# Minibinder mutations against a helix-turn-helix protein

The target is a helix-turn-helix protein from Betaproteobacteria.

Target sequence: MKLTPYGLCVRKIRLELGLALKDMAASLSVSSAYLSSIELGEKALSYKIGDQALAFLAPKISVEQYDELQTALAQSMKAVPVSELQVDERNLVAAFARKMSDGKGVPEEVLKWLKSGEVDDSH

Starting binder sequence: SVNAPGALMLILSMLRSAKSRESLVDYIEDAFELVEGEEAAERFRAEYEKVKARGDDAAQRQFIIDSLVDFGMALMESKDGPRVASEMYRRMRQ

Predicted starting complex, target first:
């Protein structure tokens, strides 16, 4: 099983910080097994977990590490499920997507990333 | 620079982290100061106060959403974006 870009990045950061998977899982209020499965690509990396991971790690790492982590998250996230967002959050996502498309062309990769919880499992 | 998923994650985190509308406005003011400087922060605050003075709750909510999006765009265009994003996360954790 291959680590996702997120899984590789986060495991390297935890090693440098001297943190165990268990410590991070506890802070994110998830089981170690669940967090590990996300890192291994066995379960989808959700926006919620990505946000929690950033919030937990960002104050502990350098700007360079943050940029690497942000990039890894973007590469590893499949979609932002609408069902995980509150009304205000959904309004923000819609407004952001609309602004991104002001130039009459939203890149296909951006559209896939912004896709709601109705993401097709066809692949 | 900060990519689109990263910018979206930060502005969603700002919305989620704030304990009140006024706290969120404070975050956005700080964000504009970090990414565009004091004058941009002052313009944002002044415009918010005008919208607030109208007493229209829906207008205030919409102005805040639009401002978060504008910050996200500025963040993506800034070469200092990663540093600004890291600083905003740090402030929201304290």
């Amino acid at each position: 099983m291959k680590l996702t870009p997120y899984g590789l990045c986060v495991r390297k950061i935890r090693l440098e910080l001297g943190l165990a998977l268990k410590d991070m899982a506890a802070s994110l209020s998830v089981s170690s097994a669940y967090l590990s499965s996300i890192e291994l690509g066995e379960k989808a990396l959700s926006y919620k977990i990505g946000d929690q991971a950033l919030a937990f790690l960002a104050p502990k790492i350098s700007v360079e590490q943050y940029d690497e982590l942000q990039t890894a998250l973007a590469q590893s996230m499949k979609a932002v499920p609408v069902s995980e967002l509150q009304v205000d959050e959904r309004n923000l996502v819609a407004a952001f997507a609309r602004k991104m498309s002001d130039g009459k062309g939203v890149p296909e990769e951006v559209l896939k990333w912004l896709k709601s919880g109705e993401v097709d499992d066809s692949h | 620079s900060v990519n689109a998923p990263g910018a979206l994650m930060l502005i969603l985190s700002m919305l989620r982290s704030a304990k009140s509308r006024e706290s969120l406005v404070d975050y956005i003011e700080d964000a504009f100061e970090l990414v565009e400087g004091e004058e941009a922060a002052e313009r944002f605050r002044a415009e918010y106060e005008k919208v607030k003075a109208r007493g229209d709750d829906a207008a205030q909510r919409q102005f805040i959403i639009d401002s978060l999006v504008d910050f996200g765009m500025a963040l993506m265009e800034s070469k200092d974006g990663p540093r600004v994003a890291s600083e905003m996360y740090r402030r929201m954790r304290q």

All structures and binding effects here come from computation, not experiment.

## Helix 1 and the central interface

Relative to the parent sequence (the best design so far), p.Met9Asp with p.Arg16Glu is likely very detrimental to binding. The binder's Met9 rests against target Tyr47, Gly50, Leu54, Leu73 and Met77. Its Arg16 hydrogen-bonds to Tyr47 and forms salt bridges with Asp51 and Glu89. The variant cannot be placed reliably, plausibly because one acid lands in a greasy pocket and the other faces like charges.

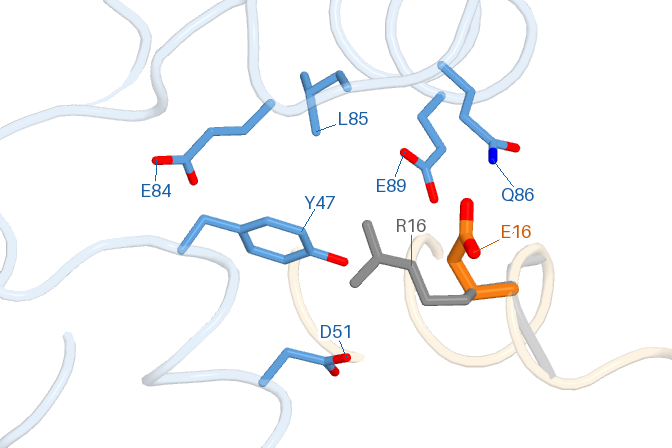
p.Arg16Glu laid onto the parent pose near target Tyr47, Asp51 and Glu89, with the old side chain gray, the new one orange and target residues blue. These views use one predicted model apiece and draw its polar contacts as dashes; a bond that most other predictions lack is treated as absent in the text.

Pairing p.Ala4Leu with p.Met9Tyr seems to diminish predicted affinity. Binder Ala4 touches target Phe96, and both mutations add bulk. A rigid ring may suit the Met9 pocket less than flexible methionine does, but the pose is uncertain and either mutation could be responsible.

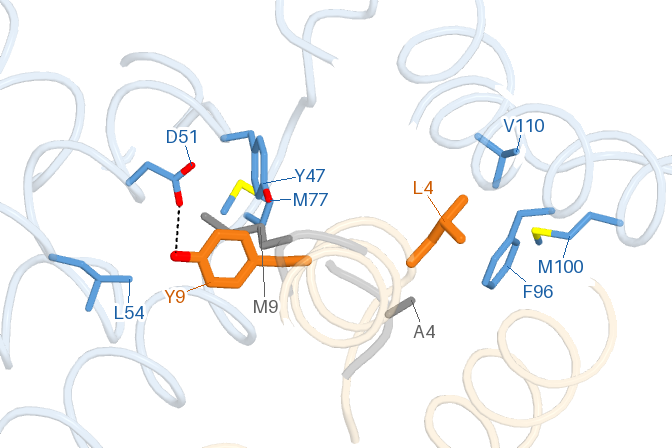
p.Met9Tyr and p.Ala4Leu with target Tyr47, Leu54, Met77 and Phe96.

The reading on p.Leu8Trp is a probable large loss in predicted affinity. Binder Leu8 nestles among target Val93, Phe96 and Trp113. No dependable pose emerges with tryptophan, which may be too big for the space.

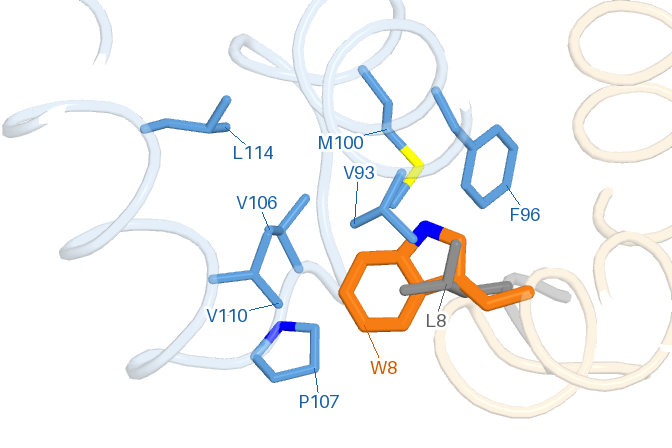
p.Leu8Trp with target Val93, Phe96 and Met100.

With p.Ala7Ile, the binder is likely looser than the parent. Its Ala7 lies against target Phe96, where a branched side chain could hold the helix away. That is an inference, as the new pose is unresolved.

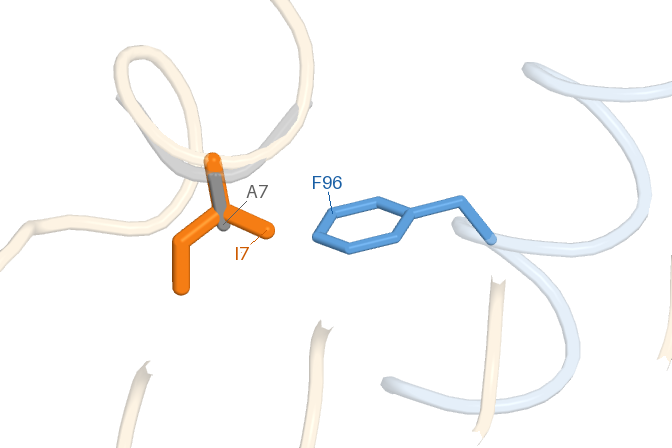
p.Ala7Ile laid onto the parent pose beside target Phe96.

Note that p.Leu12Arg with p.Pro82Thr sharply weakens predicted affinity. Binder Leu12 fits between target Tyr47, Glu89, Leu92 and Val93, while Pro82, in helix 5, touches target Asp67. The variant has no reliable pose. Burying a charge at position 12 is the likelier cost, even with Glu89 nearby, though neither mutation is tried alone.

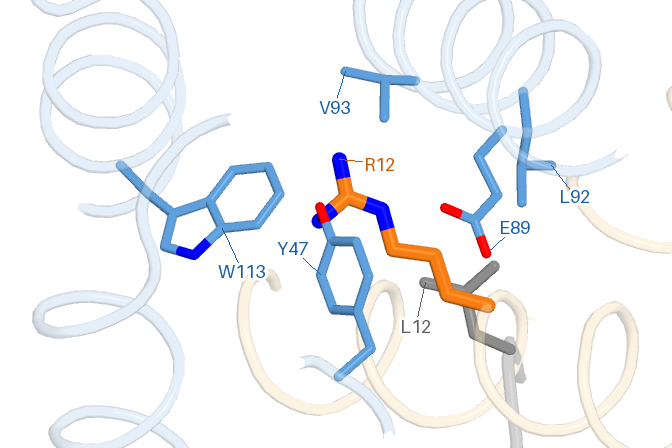
p.Leu12Arg with target Tyr47, Glu89, Leu92 and Val93.

## Helices 1 and 4

Think of p.Ile11Ala with p.Ile65Asn as neutral for predicted binding. Binder Ile11 covers target Leu92 and Phe96, whereas alanine only grazes Leu92. In helix 4, Asn65 keeps the contact that Ile65 makes with Leu92. Elsewhere, binder Pro5 leaves target Trp113. Neither isoleucine appears essential, but the parent sequence is retained.

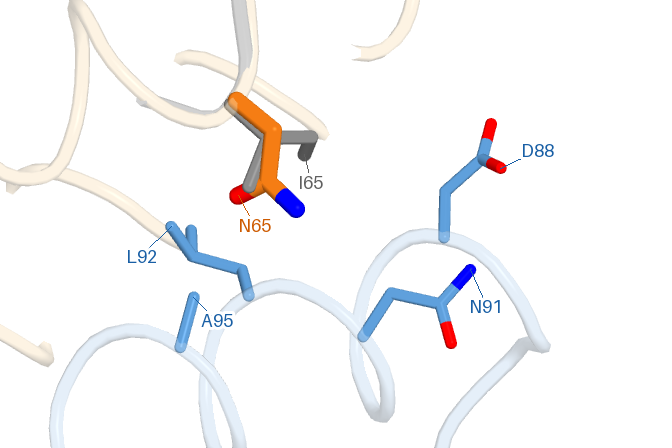
p.Ile65Asn with target Asn91, Leu92 and Ala95.

The combination of p.Arg16Tyr and p.Met73Ser is likely very detrimental to binding compared with the parent. Tyrosine cannot form Arg16's salt bridges, and serine is probably too short to replace binder Met73 against target Phe96, Lys99 and Met100. Either loss could explain the result, and the variant's placement is uncertain.

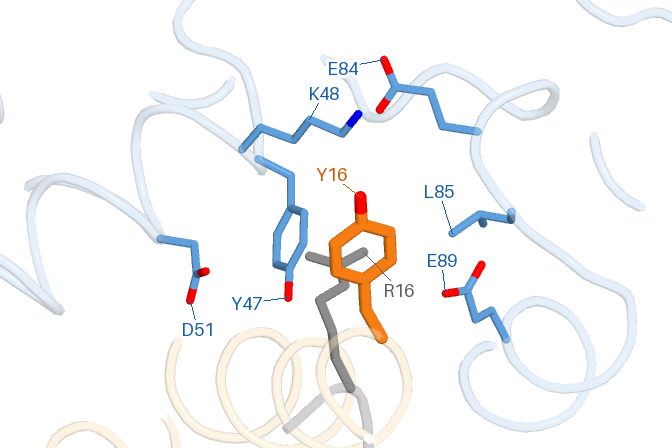
p.Arg16Tyr with target Tyr47, Asp51 and Glu89.

The mutation p.Leu8Gly seems to diminish predicted affinity greatly. Glycine offers no side chain to target Val93, Phe96 and Trp113 and can destabilize a helix, and no trustworthy pose results. Together with the tryptophan design, this suggests the pocket calls for a medium-sized hydrophobic residue.

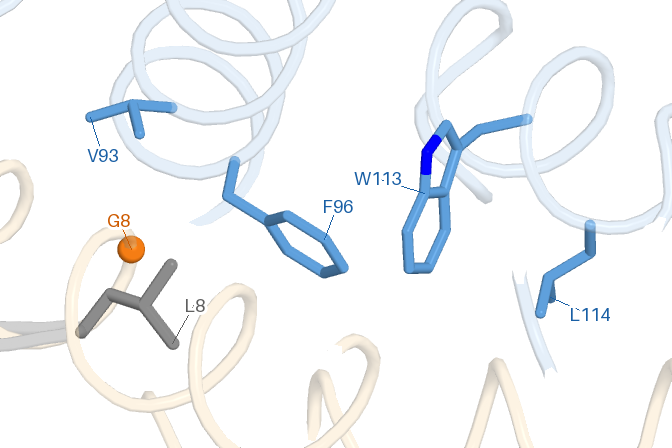
p.Leu8Gly with target Val93, Phe96 and Trp113.

## Helix 5 and other flanking contacts

For p.Val2Glu with p.Ala85Leu, the expectation is a loss in affinity. Binder Val2 touches target Gln70, but glutamate finds no stable partner. Binder Ala85 sits against target Tyr66, whereas leucine only brushes Thr71 and Ala74. The binder appears to shift: its Tyr89 reaches Ala74 and its Arg93 pairs with Asp67, while Ala7 leaves Phe96 and Arg16 loses its salt bridge to Asp51. The new contacts apparently do not compensate.

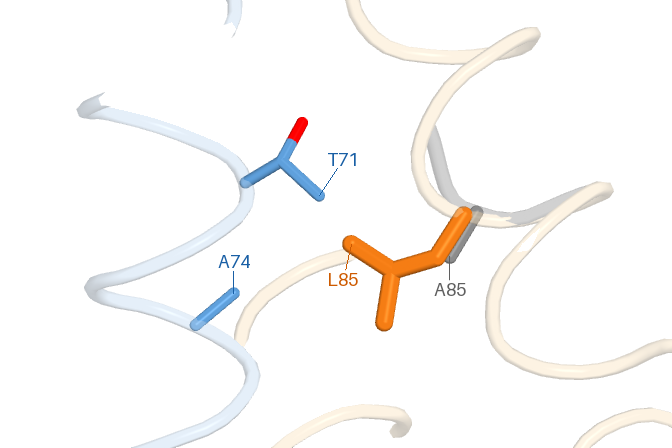
p.Ala85Leu near target Thr71 and Ala74, with the parent binder laid onto the new pose.

With p.Ile65Met and p.Pro82Lys, binding is likely on par with the parent. Binder Met65 reaches target Asn91 as well as Leu92, Lys82 adds a salt bridge to target Asp67, and Pro5 picks up target Glu109. These additions may be too exposed to water to matter much, and neither mutation is kept.

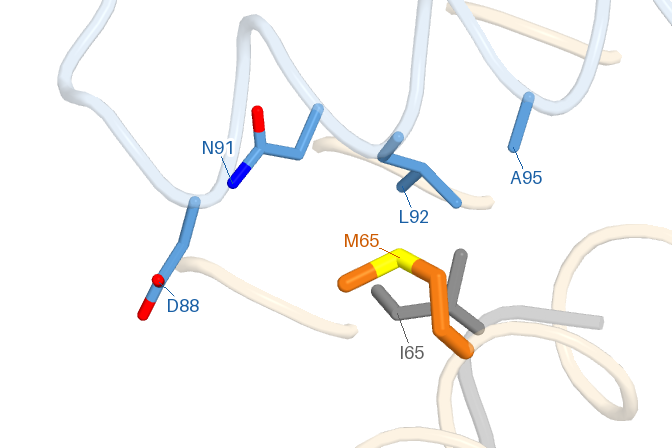
p.Ile65Met with target Asn91, Leu92 and Ala95.

Note that p.Gly6Pro with p.Arg90Glu weakens predicted affinity. Binder Gly6 only skims target Gln70, and Arg90 has no consistent partner, so the old contacts explain little and the new pose is uncertain. A proline directly after Pro5 might distort helix 1, but the charge reversal could also matter.

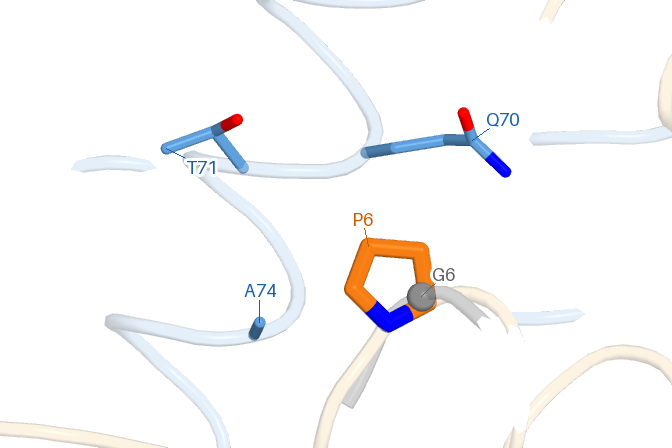
p.Gly6Pro with target Gln70, Thr71 and Ala74.

Think of p.Val69Leu with p.Tyr89Val as a major downgrade to predicted binding. Binder Val69 fits against target Ala95, Phe96 and Lys99, and Tyr89 spans target Leu54, Ala58 and Tyr66. Leucine may crowd the first site while valine underfills the second, though no reliable pose is available to confirm either.

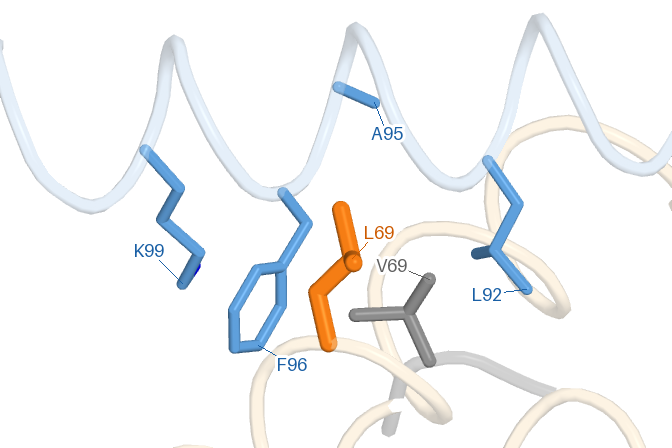
p.Val69Leu with target Ala95, Phe96 and Lys99.

## The start of helix 1 and the Phe96 patch

Relative to the parent, p.Pro5Gln is likely very beneficial for binding. Binder Pro5 contacts target Ala74 and Trp113, and glutamine keeps only Ala74. At the other end of the interface, binder Pro82 gains target Tyr66, and Tyr89 and Arg90 gain Pro59. Local contacts do not explain so large a gain; removing the rigid proline may let the whole binder settle better. This design becomes the parent sequence.

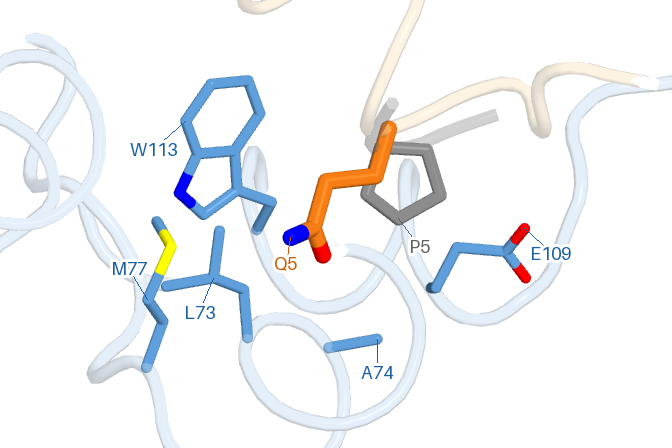
p.Pro5Gln with target Leu73, Ala74 and Trp113.

Adding p.Ala4Val and p.Tyr89Ala seems to diminish predicted affinity. Binder Ala4 now touches target Pro107, and valine meets Met100 and Glu109 instead. Binder Tyr89 covers target Leu54, Ala55, Ala58 and Pro59, while alanine reaches only Tyr66. Binder Pro82 and Ala85 lose Tyr66, although Ser86 gains it and Met76 gains Phe96. Both designs that shrink Tyr89 fare worse, suggesting that the ring matters, but each carries another mutation.

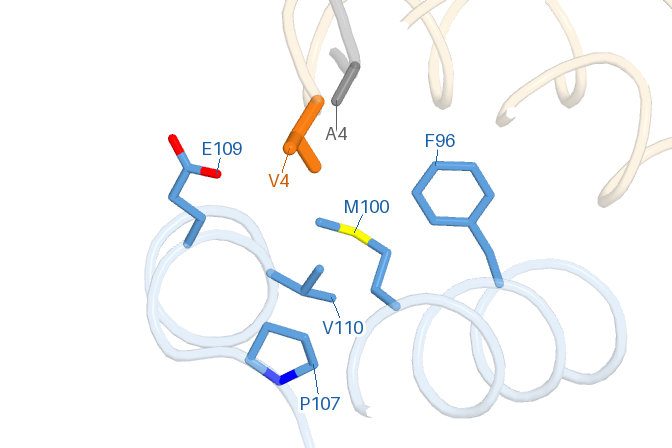
p.Ala4Val with target Met100, Pro107 and Glu109.

The reading on p.Asn3Met with p.Ala4Pro is a probable gain in predicted affinity. In the binder's opening loop, Asn3 only grazes target Gln70 and Glu109. Met3 makes a backbone hydrogen bond to Gln70 and lies along Gln70, Thr71 and Ala74. Pro4 trades target Pro107 for Met100 and Val110, and proline often suits the first position of a helix. Binder Met76, Arg83 and Ser86 also gain target Phe96, Val63 and Tyr66, respectively. Both mutations enter the parent sequence, with the credit undivided.

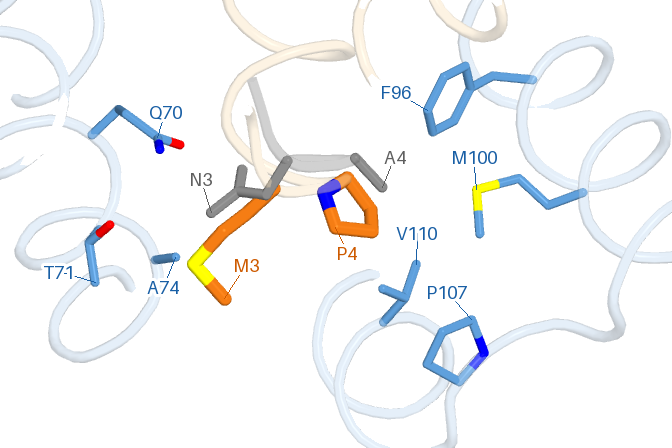
p.Ala4Pro and p.Asn3Met with target Gln70, Ala74, Met100 and Val110.

With p.Ile11Arg and p.Glu77Gln, the binder is likely far looser than the parent, and its pose is unresolved. Binder Glu77 has no lasting target contact, so suspicion falls on position 11, which faces target Leu92 and Phe96. Alanine is tolerated there, so the probable problem is arginine's charge or bulk rather than the loss of isoleucine.

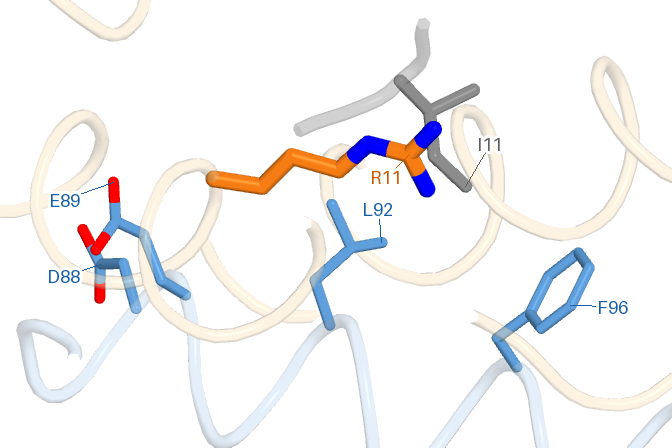
p.Ile11Arg laid onto the parent pose near target Glu89, Leu92 and Phe96.

Note that p.Met3Asn with p.Phe44Ala improves predicted affinity. The restored binder Asn3 gives up methionine's packing but keeps the backbone hydrogen bond and adds hydrogen bonds with target Gln70. Binder Gln5 now hydrogen-bonds to the backbone of target Leu73, while Ile65, Pro82 and Ser86 lose Leu92, Asp67 and Tyr66, respectively. Asparagine may cap the helix better with Pro4 beside it. Position 44, in helix 3, has no steady target contact with either residue, but an indirect contribution is possible. Both mutations are kept.

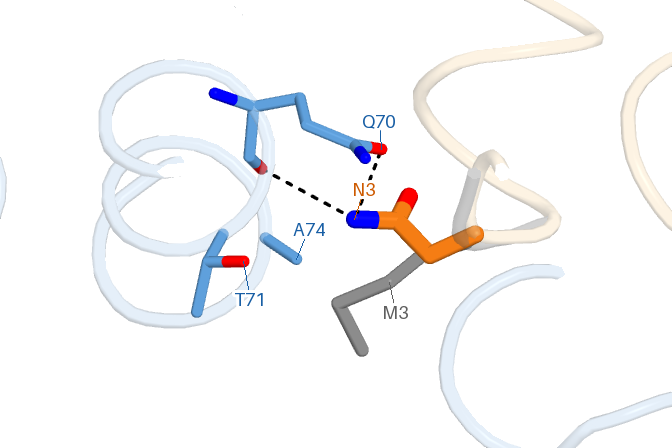
p.Met3Asn with target Gln70, Thr71 and Ala74.

## What the target wants

The best design carries p.Ala4Pro, p.Pro5Gln and p.Phe44Ala relative to the start. It is predicted to bind far better, and its interface is modelled with confidence.

Final binder sequence: SVNPQGALMLILSMLRSAKSRESLVDYIEDAFELVEGEEAAERARAEYEKVKARGDDAAQRQFIIDSLVDFGMALMESKDGPRVASEMYRRMRQ

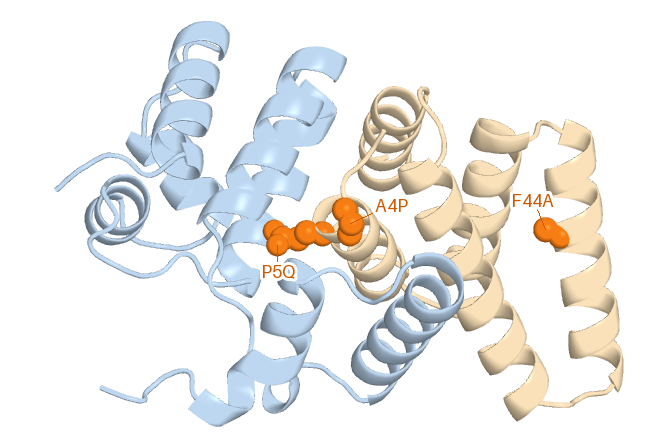
The final complex, with the target pale blue, the binder pale orange and side chains that differ from the start as orange spheres.

The predictions favor a hydrophobic face on binder helix 1: small Ala7 against target Phe96, medium-sized Leu8 among Val93, Phe96 and Trp113, flexible Met9 by Leu54 and Met77, and Leu12 by Tyr47 and Leu92. They also favor positive Arg16 facing target Asp51 and Glu89, binder Val69 and Met73 along the target helix bearing Lys99, and aromatic Tyr89 over target Leu54 and Pro59. Apart from positions 7 and 8, these preferences rest on paired mutations.

At the start of helix 1, the predictions favor Asn3, Pro4 and Gln5, with the polar residues hydrogen-bonding to target Gln70 and Leu73. Glutamine in place of proline at position 5 is the clearest single gain. Binder positions 65 and 82 appear permissive, and position 11 accepts alanine.

The changes to avoid, by these predictions, are added bulk at binder position 7, a much larger or smaller residue at 8, charges at 9, 11 or 12, replacement of Arg16 and a small side chain at 89.